Client: How does a nanobody grip a patch of strands and loops where small greasy groups lie scattered among polar ones? Any polar group it buries loses water and needs a new partner. My target is a CENP-V/GFA domain-containing protein from Alphaproteobacteria.

The target sequence is: MSEEVTATCLCGAVRISCGKPVGPGGYCHCEDCRKSTGSAFGVNIPFEVGEFRVISGEVGSFTKTADSGNELTRHFCSKCGSPLYGTSPQHPGRVYVKAGIIDQPSLVRPASQSWCQSKVEWSAIDPGLLSYPRGTN

The starting nanobody is: EVQLVESGGGLVQPGGSLTLSCAASGFTFSSYLMAWYRQAPGKKRELVAGIDSSGTTYYMDSVKGRFTISRDNAKNSVYLQMNSLRAEDTAVYYCAAFDFRGPNPAAYWGQGTLVTVSS

Modelled complex:
């Protein structure tokens, strides 16, 4: 698969070395992903924690436990607010980087969508994606 | 320096039991998520069970009801009680520690201990 991936927030203060993706990633239509991004969905690319490093910048975080009991910690740039990456105890070896901050967009291609039961009607994405009514695990 | 040292592996018959132990040093044990992973020959390493700092546990589906993870923060140790073992559970088991809430998520790994389930 791929070369090393990097990510940068909107203001440039946070720079991240992500390593290589461990999967193609996907869209998430859940309400938390919509609220945390200000978008119709979030798009997350999985990386190995051991390859991931914040090189510079100040990162804030917010931890929320979903109704399912799944905990997710979402990280964002303390200066500009860009959503950056998430981590969860259910997948402790993974870091989920927001696709929109990836500096090499051609190196990632999301292949699935989750929480389709929560998808807003005005959002349209490729209907050929692997689709899940709820989470993918 | 972070060290994770596994013990308790060995050869066991199907239906048998083993307890794996992992002794940890070099970090604030009580604040980390502790986990057991396994890797069978020719397979990718996979999460078996995890336990976070609050004691909340997580299990892969194939081990639920058979395996129990626990931690002892006073002894900086994490344990995996494995019951009703099957041939499919044969693997090298690795202890892991994760800081997943900080600004730089980190993972630390032990050397592994072999579990063989065979007649």
């Amino acid at each position: 698969m791929s070369e090393e991936v990097t990510a940068t927030c909107l203001c440039g203060a946070v720079r991240i070395s992500c390593g290589k993706p461990v999967g193609p990633g996907g869209y998430c239509h859940c309400e938390d992903c919509r609220k945390s991004t200000g978008s119709a969905f979030g798009v997350n690319i999985p990386f190995e924690v051991g390859e991931f490093r914040v090189i510079s910048g100040e990162v804030g975080s917010f931890t929320k436990t979903a109704d399912s009991g799944n905990e997710l910690t979402r990280h964002f740039c303390s200066k500009c607010g860009s959503p950056l990456y998430g981590t969860s105890p259910q997948h402790p070896g993974r870091v989920y980087v927001k696709a929109g901050i990836i500096d090499q967009p051609s190196l990632v291609r999301p292949a699935s969508q989750s929480w389709c039961q929560s998808k807003v009607e005005w959002s349209a994405i490729d209907p050929g994606l692997l689709s899940y009514p709820r989470g993918t695990n | 320096e972070v060290q994770l040292v596994e013990s308790g592996g060995g050869l066991v018959q199907p239906g048998g039991s083993l307890t794996l132990s992992c002794a940890a040093s070099g970090f604030t044990f009580s604040s980390y998520l502790m986990a057991w992973y396994r890797q069978a020959p020719g397979k990718k390493r996979e999460l078996v069970a995890g336990i976070d700092s609050s004691g909340t546990t997580y299990y892969m589906d194939s081990v639920k009801g058979r395996f129990t993870i626990s931690r002892d923060n006073a002894k900086n140790s994490v344990y995996l009680q494995m019951n009703s073992l099957r041939a499919e559970d044969t693997a090298v088991y690795y202890c892991a520690a994760f800081d997943f809430r900080g600004p730089n998520p980190a993972a630390y790994w032990g050397q592994g201990t072999l579990v063989t389930v065979s007649s």

Consultant: It has to match shape and hydrogen bonding together. Every structure and outcome we discuss is computed, with nothing measured in a laboratory. Each design is compared with the parent sequence, meaning the best one so far.

Client: What does N104I do in the binder's CDR3 loop?

Consultant: The starting nanobody has no reliable modelled position on the target, so N104 has no contacts to report. The mutation gives a predicted loss. Placement stays uncertain with a greasy branch replacing the amide, leaving no structural explanation.

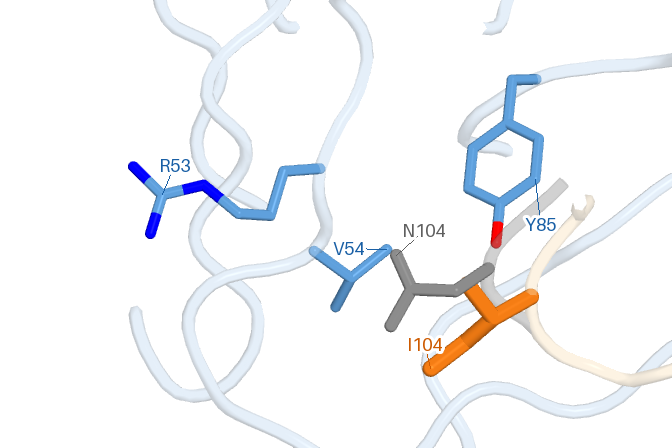
N104I is shown with target R53, V54 and Y85; in close-ups the old side chain is gray, the new one orange and target residues blue. Only one of the repeated predictions is pictured each time, with dashes for its possible hydrogen bonds; only those that persist from model to model count as bonds in the text.

Client: What about trimming a CDR1 leucine with L33A?

Consultant: The partners of L33 are likewise unknown. This design is predicted to bind more weakly. It remains unplaced, so I cannot say what the missing carbons contribute.

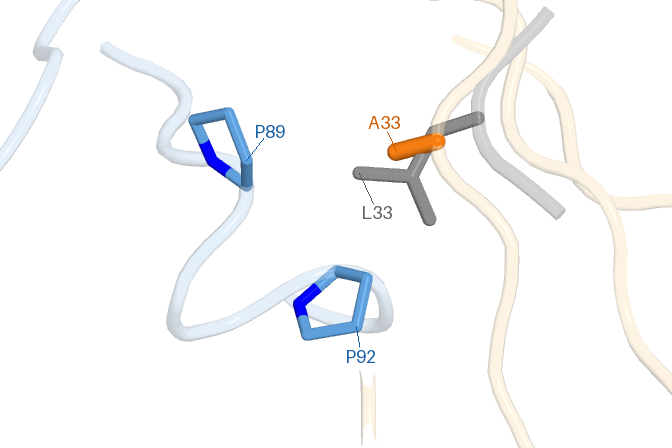
L33A is shown with target P89 and P92.

Client: Suppose CDR3 takes G102N+A106I.

Consultant: Neither small residue has a defined contact. Enlarging both is predicted to be deleterious. No trustworthy arrangement emerges, and their effects cannot be separated.

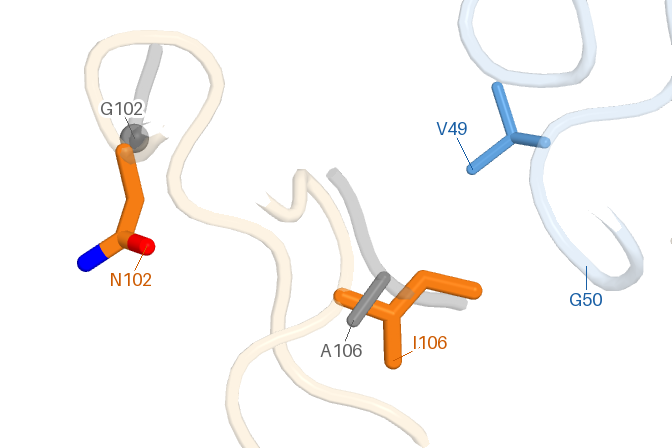
G102N+A106I appears with target V49 and G50.

Client: And R101Y+N104L, in the same loop?

Consultant: That swaps a charge and an amide, both without assigned partners, for more hydrophobic groups. The result is a predicted loss, with the complex too uncertain to show why.

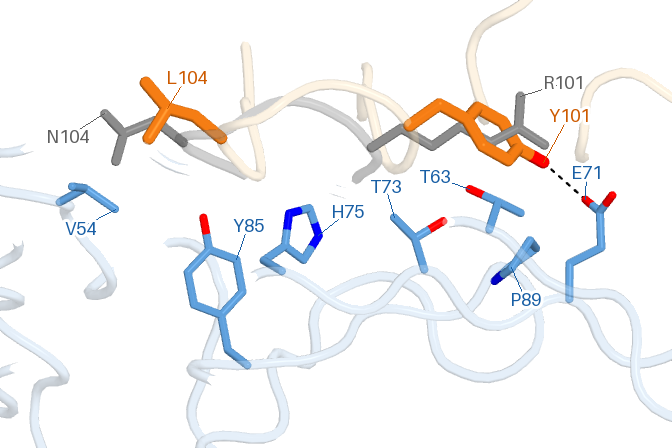
R101Y+N104L is drawn with target residues including V54, E71, H75 and Y85.

Client: How does L33W+A107T fare?

Consultant: It adds bulk in CDR1 and CDR3, at positions whose neighbours are unresolved. The modelled interface deteriorates, and the nanobody still finds no convincing seat.

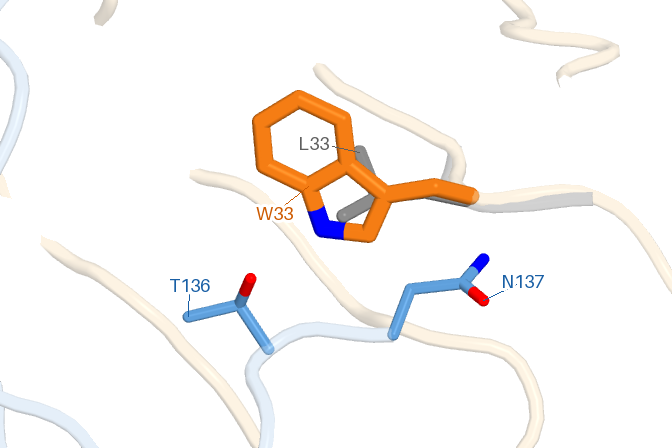
L33W is shown with target T136 and N137, with the old binder laid onto the new pose.

Client: What happens with P103L+A106Q?

Consultant: This removes a CDR3 proline and lengthens a nearby alanine, neither with established contacts. Binding is predicted to be weaker. Without a dependable structure, the cause stays open.

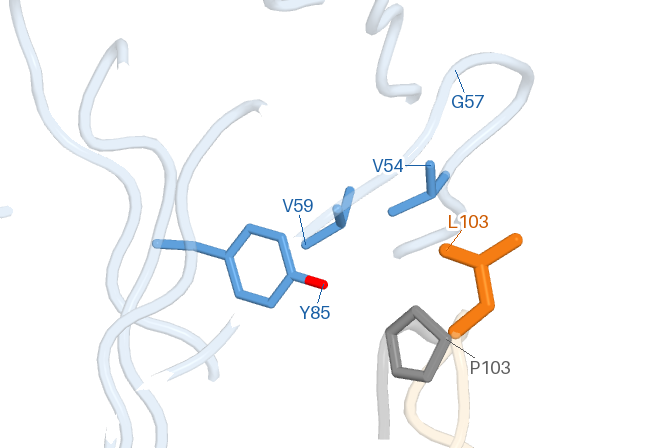
P103L appears with target V54, G57, V59 and Y85.

Client: What about introducing a negative charge through N104E?

Consultant: The parent sequence is still the original, with N104 unplaced. Glutamate is predicted to be deleterious, and it offers no credible contacts to interpret.

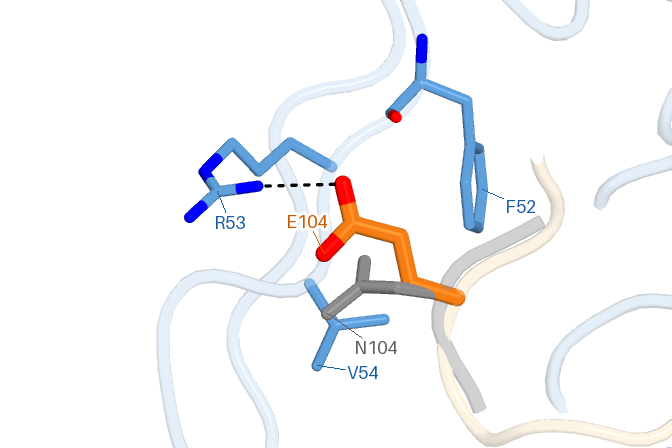
N104E is shown with target F52, R53 and V54.

Client: And F100L, in CDR3?

Consultant: An aromatic ring with no known partners becomes a smaller, branched side chain. The modelled interface improves, and this becomes the parent sequence. The nanobody now has a defined position: L100 rests against target T87, P89 and P92, and its backbone hydrogen bonds to T87. Leucine may fit this loop where the ring cannot, letting the main chain come close enough to bond.

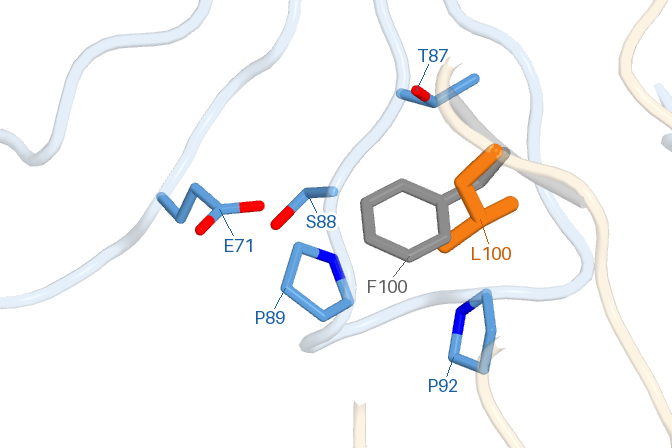
F100L is drawn with target E71, T87, S88, P89 and P92.

Client: From there, what does F98Y+G102P do?

Consultant: In CDR3, F98 lies against target P92 and G93, while the G102 backbone hydrogen bonds to target H75. The pair brings a large predicted loss, and the defined placement disappears. Tyrosine adds a hydroxyl, while proline restricts the backbone and removes its amide hydrogen; either could be responsible.

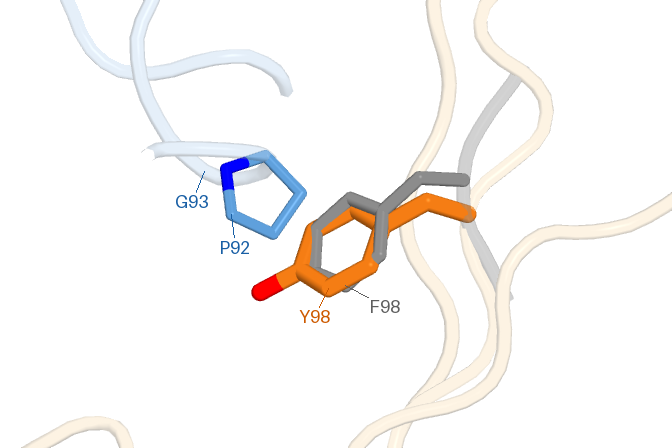
F98Y appears with target P92 and G93.

Client: How about F98M+R101S?

Consultant: F98 has those same partners, and binder R101 makes a salt bridge with target E71 and uses its backbone to bond to H75. This design is predicted to bind far more weakly, with no reliable position. Losing the ring, the charge or both could explain it.

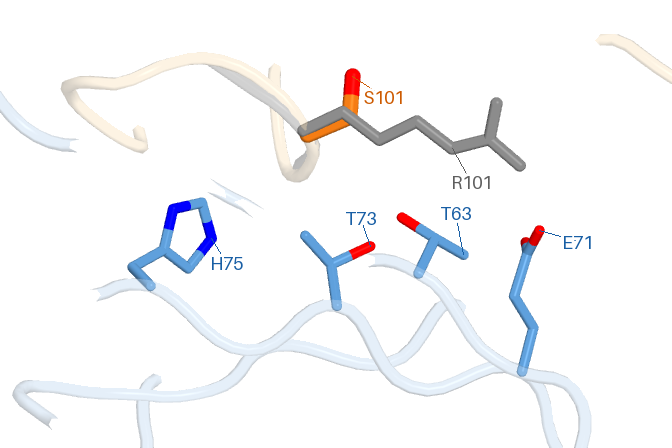
R101S is shown with target T63, E71, T73 and H75.

Client: What does L33V do in CDR1?

Consultant: In this parent sequence, L33 touches target P89 and P92. Valine yields a predicted gain and is kept. It touches only P89, and binder D52 now meets that proline too, although the backbone bonds from binder R101 and G102 to target H75 disappear. A modest trim may let the nanobody settle differently. Alanine may be too small and tryptophan too large, but those designs lack L100, and the tryptophan comes with another mutation.

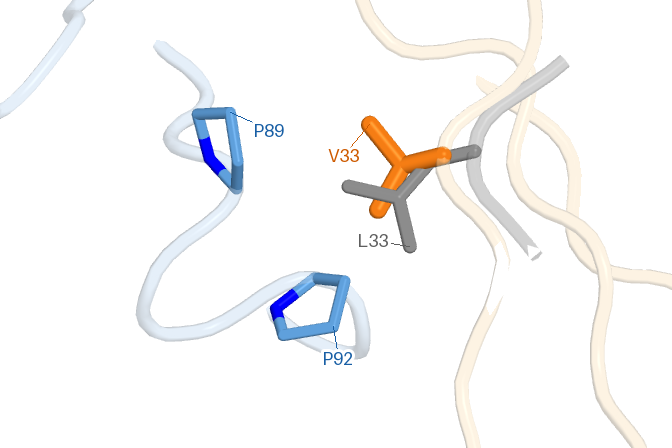
L33V is drawn with target P89 and P92.

Client: And F98T on its own?

Consultant: The phenylalanine still covers target P92 and G93. With threonine, the modelled interface deteriorates sharply and placement becomes uncertain. This isolates position 98, suggesting that a short polar branch cannot replace the ring's broad face.

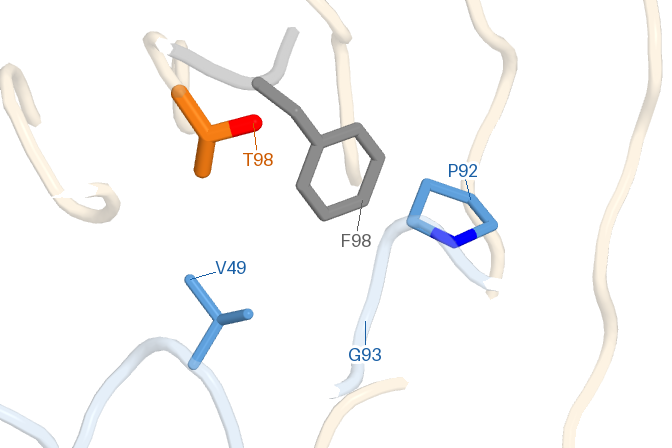
F98T appears with target V49, P92 and G93.

Client: What comes of T56R+R101K?

Consultant: T56, in CDR2, only grazes target G69, while R101 pairs with target E71. The combination is predicted to be beneficial, and both mutations carry forward. R56 lies against G69 and hydrogen bonds to its backbone. K101 keeps the salt bridge, and the backbone bonds from binder positions 101 and 102 to target H75 return. Binder D52 also no longer sits close to the like charge of E71. Added hydrogen bonding and less repulsion probably help, though neither mutation can take sole credit.

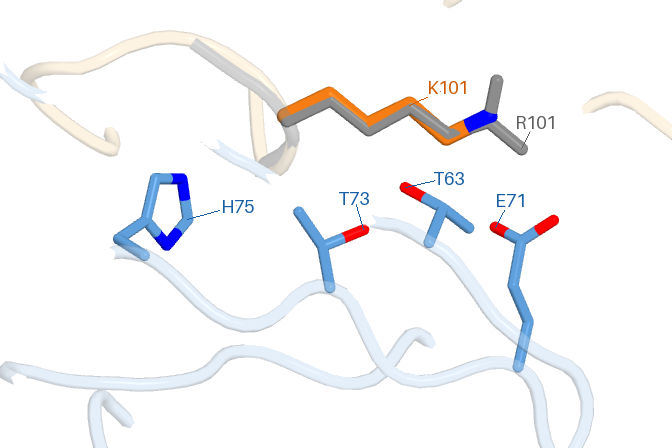
R101K is shown with target T63, E71, T73 and H75.

Client: What about R56H+N104V?

Consultant: R56 holds target G69 as described, and binder N104 touches target V54 and hydrogen bonds to its backbone. Here there is a predicted loss. H56 merely brushes target S68, and V104 keeps the V54 contact without the bond. Binder Y58 gains a hydrogen bond to target N70, but binder P105 leaves target V95. The lost bonds to the target backbone are a plausible cost, though their shares are unclear.

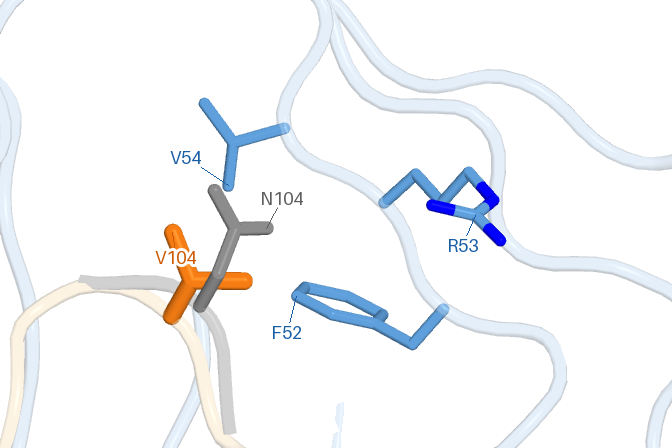
N104V is drawn with target F52, R53 and V54.

Client: Does A107S change anything?

Consultant: A107, in CDR3, makes only glancing contact with target V49. The mutation is predicted to be neutral, so the parent sequence stays. Serine skims target V49 and G50, and binder P105 loses its contact with target V95. Position 107 seems too peripheral for a small hydroxyl to matter much.

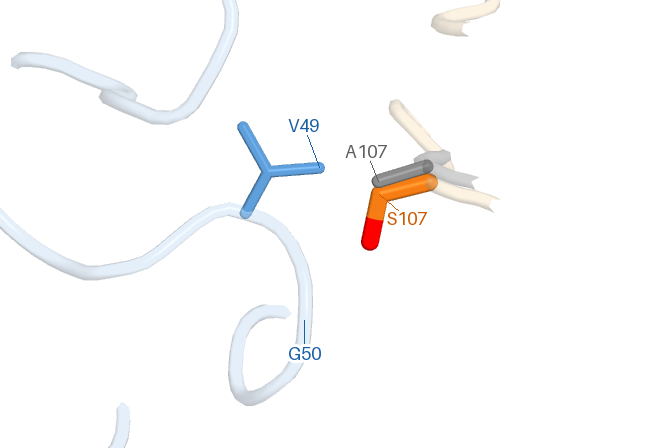
A107S appears with target V49 and G50.

Client: How does F98E fare?

Consultant: It replaces the ring over target P92 and G93 with an acid. This is predicted to be strongly deleterious. E98 touches target V49 and hydrogen bonds to the G93 backbone. Binder D52 and R56 pick up target Q90, binder Y58 shifts from P89 and Q90 to P92, and binder L100 loses P92. The new contacts apparently cannot repay the lost ring packing, and a charge may be costly to shield from water here.

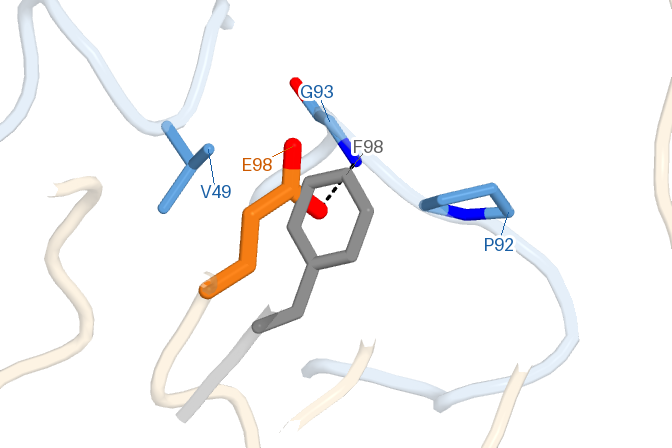
F98E is shown with target V49, P92 and G93.

Client: And P103R+A106S?

Consultant: The P103 backbone hydrogen bonds to target Y85, and A106 just reaches target V49. This design is predicted to bind more tightly, and both mutations are kept. R103 retains the Y85 bond, stretches across target V54 and V59, and hydrogen bonds to the backbone of G57. S106 still only skirts V49. Arginine's long stem and polar tip may suit this patch, whereas the leucine in P103L+A106Q has no such tip. That remains an inference, since position 106 changes in both designs.

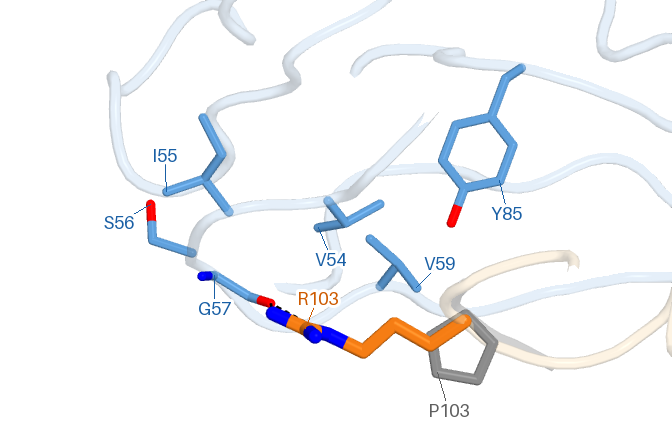
P103R is drawn with target V54, I55, S56, G57, V59 and Y85.

Client: Which design is best overall?

Consultant: The one carrying L33V+T56R+F100L+R101K+P103R+A106S. It shows a large predicted gain over the start and has a confidently modelled interface.

Its sequence is: EVQLVESGGGLVQPGGSLTLSCAASGFTFSSYVMAWYRQAPGKKRELVAGIDSSGRTYYMDSVKGRFTISRDNAKNSVYLQMNSLRAEDTAVYYCAAFDLKGRNPSAYWGQGTLVTVSS

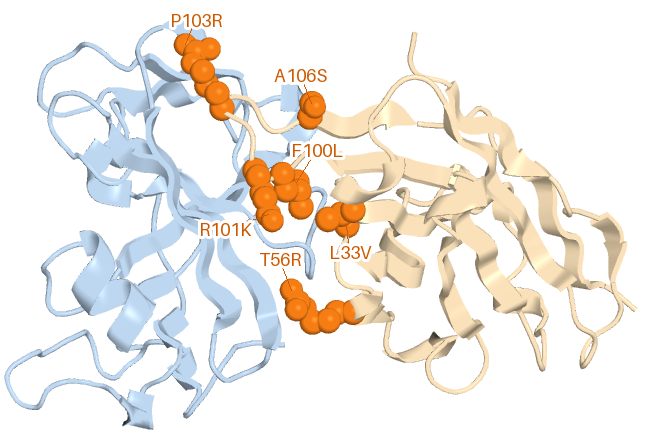
The whole final complex shows the target in pale blue and the binder in pale orange, with side chains that differ from the start as orange spheres.

Client: So what does this target want from a binder?

Consultant: The predictions favor carefully sized hydrophobic groups around the target stretch from T87 to G93: phenylalanine at binder position 98, leucine at 100 and valine at 33. Binder L47, D52 and Y58 also lean on that loop, and framework Y37 bonds to the G93 backbone, though no mutation tests these residues.

Near target E71, they favor long, positive side chains. Binder R56 and K101 both form salt bridges with it in the final model, while the CDR3 backbone bonds to target H75, Y85 and T87. Around target V54, they favor side chains that both pack and hydrogen bond to the target backbone, as binder R103 and N104 do. Beside them, P105 nestles against target F52, Y85, T87 and V95.

Above all, the predictions argue against replacing F98, since every design that does so fares far worse. They also discourage hydrophobic or acidic replacements at 104 and, more tentatively, extremes of size at 33 or giving up the glycine at 102.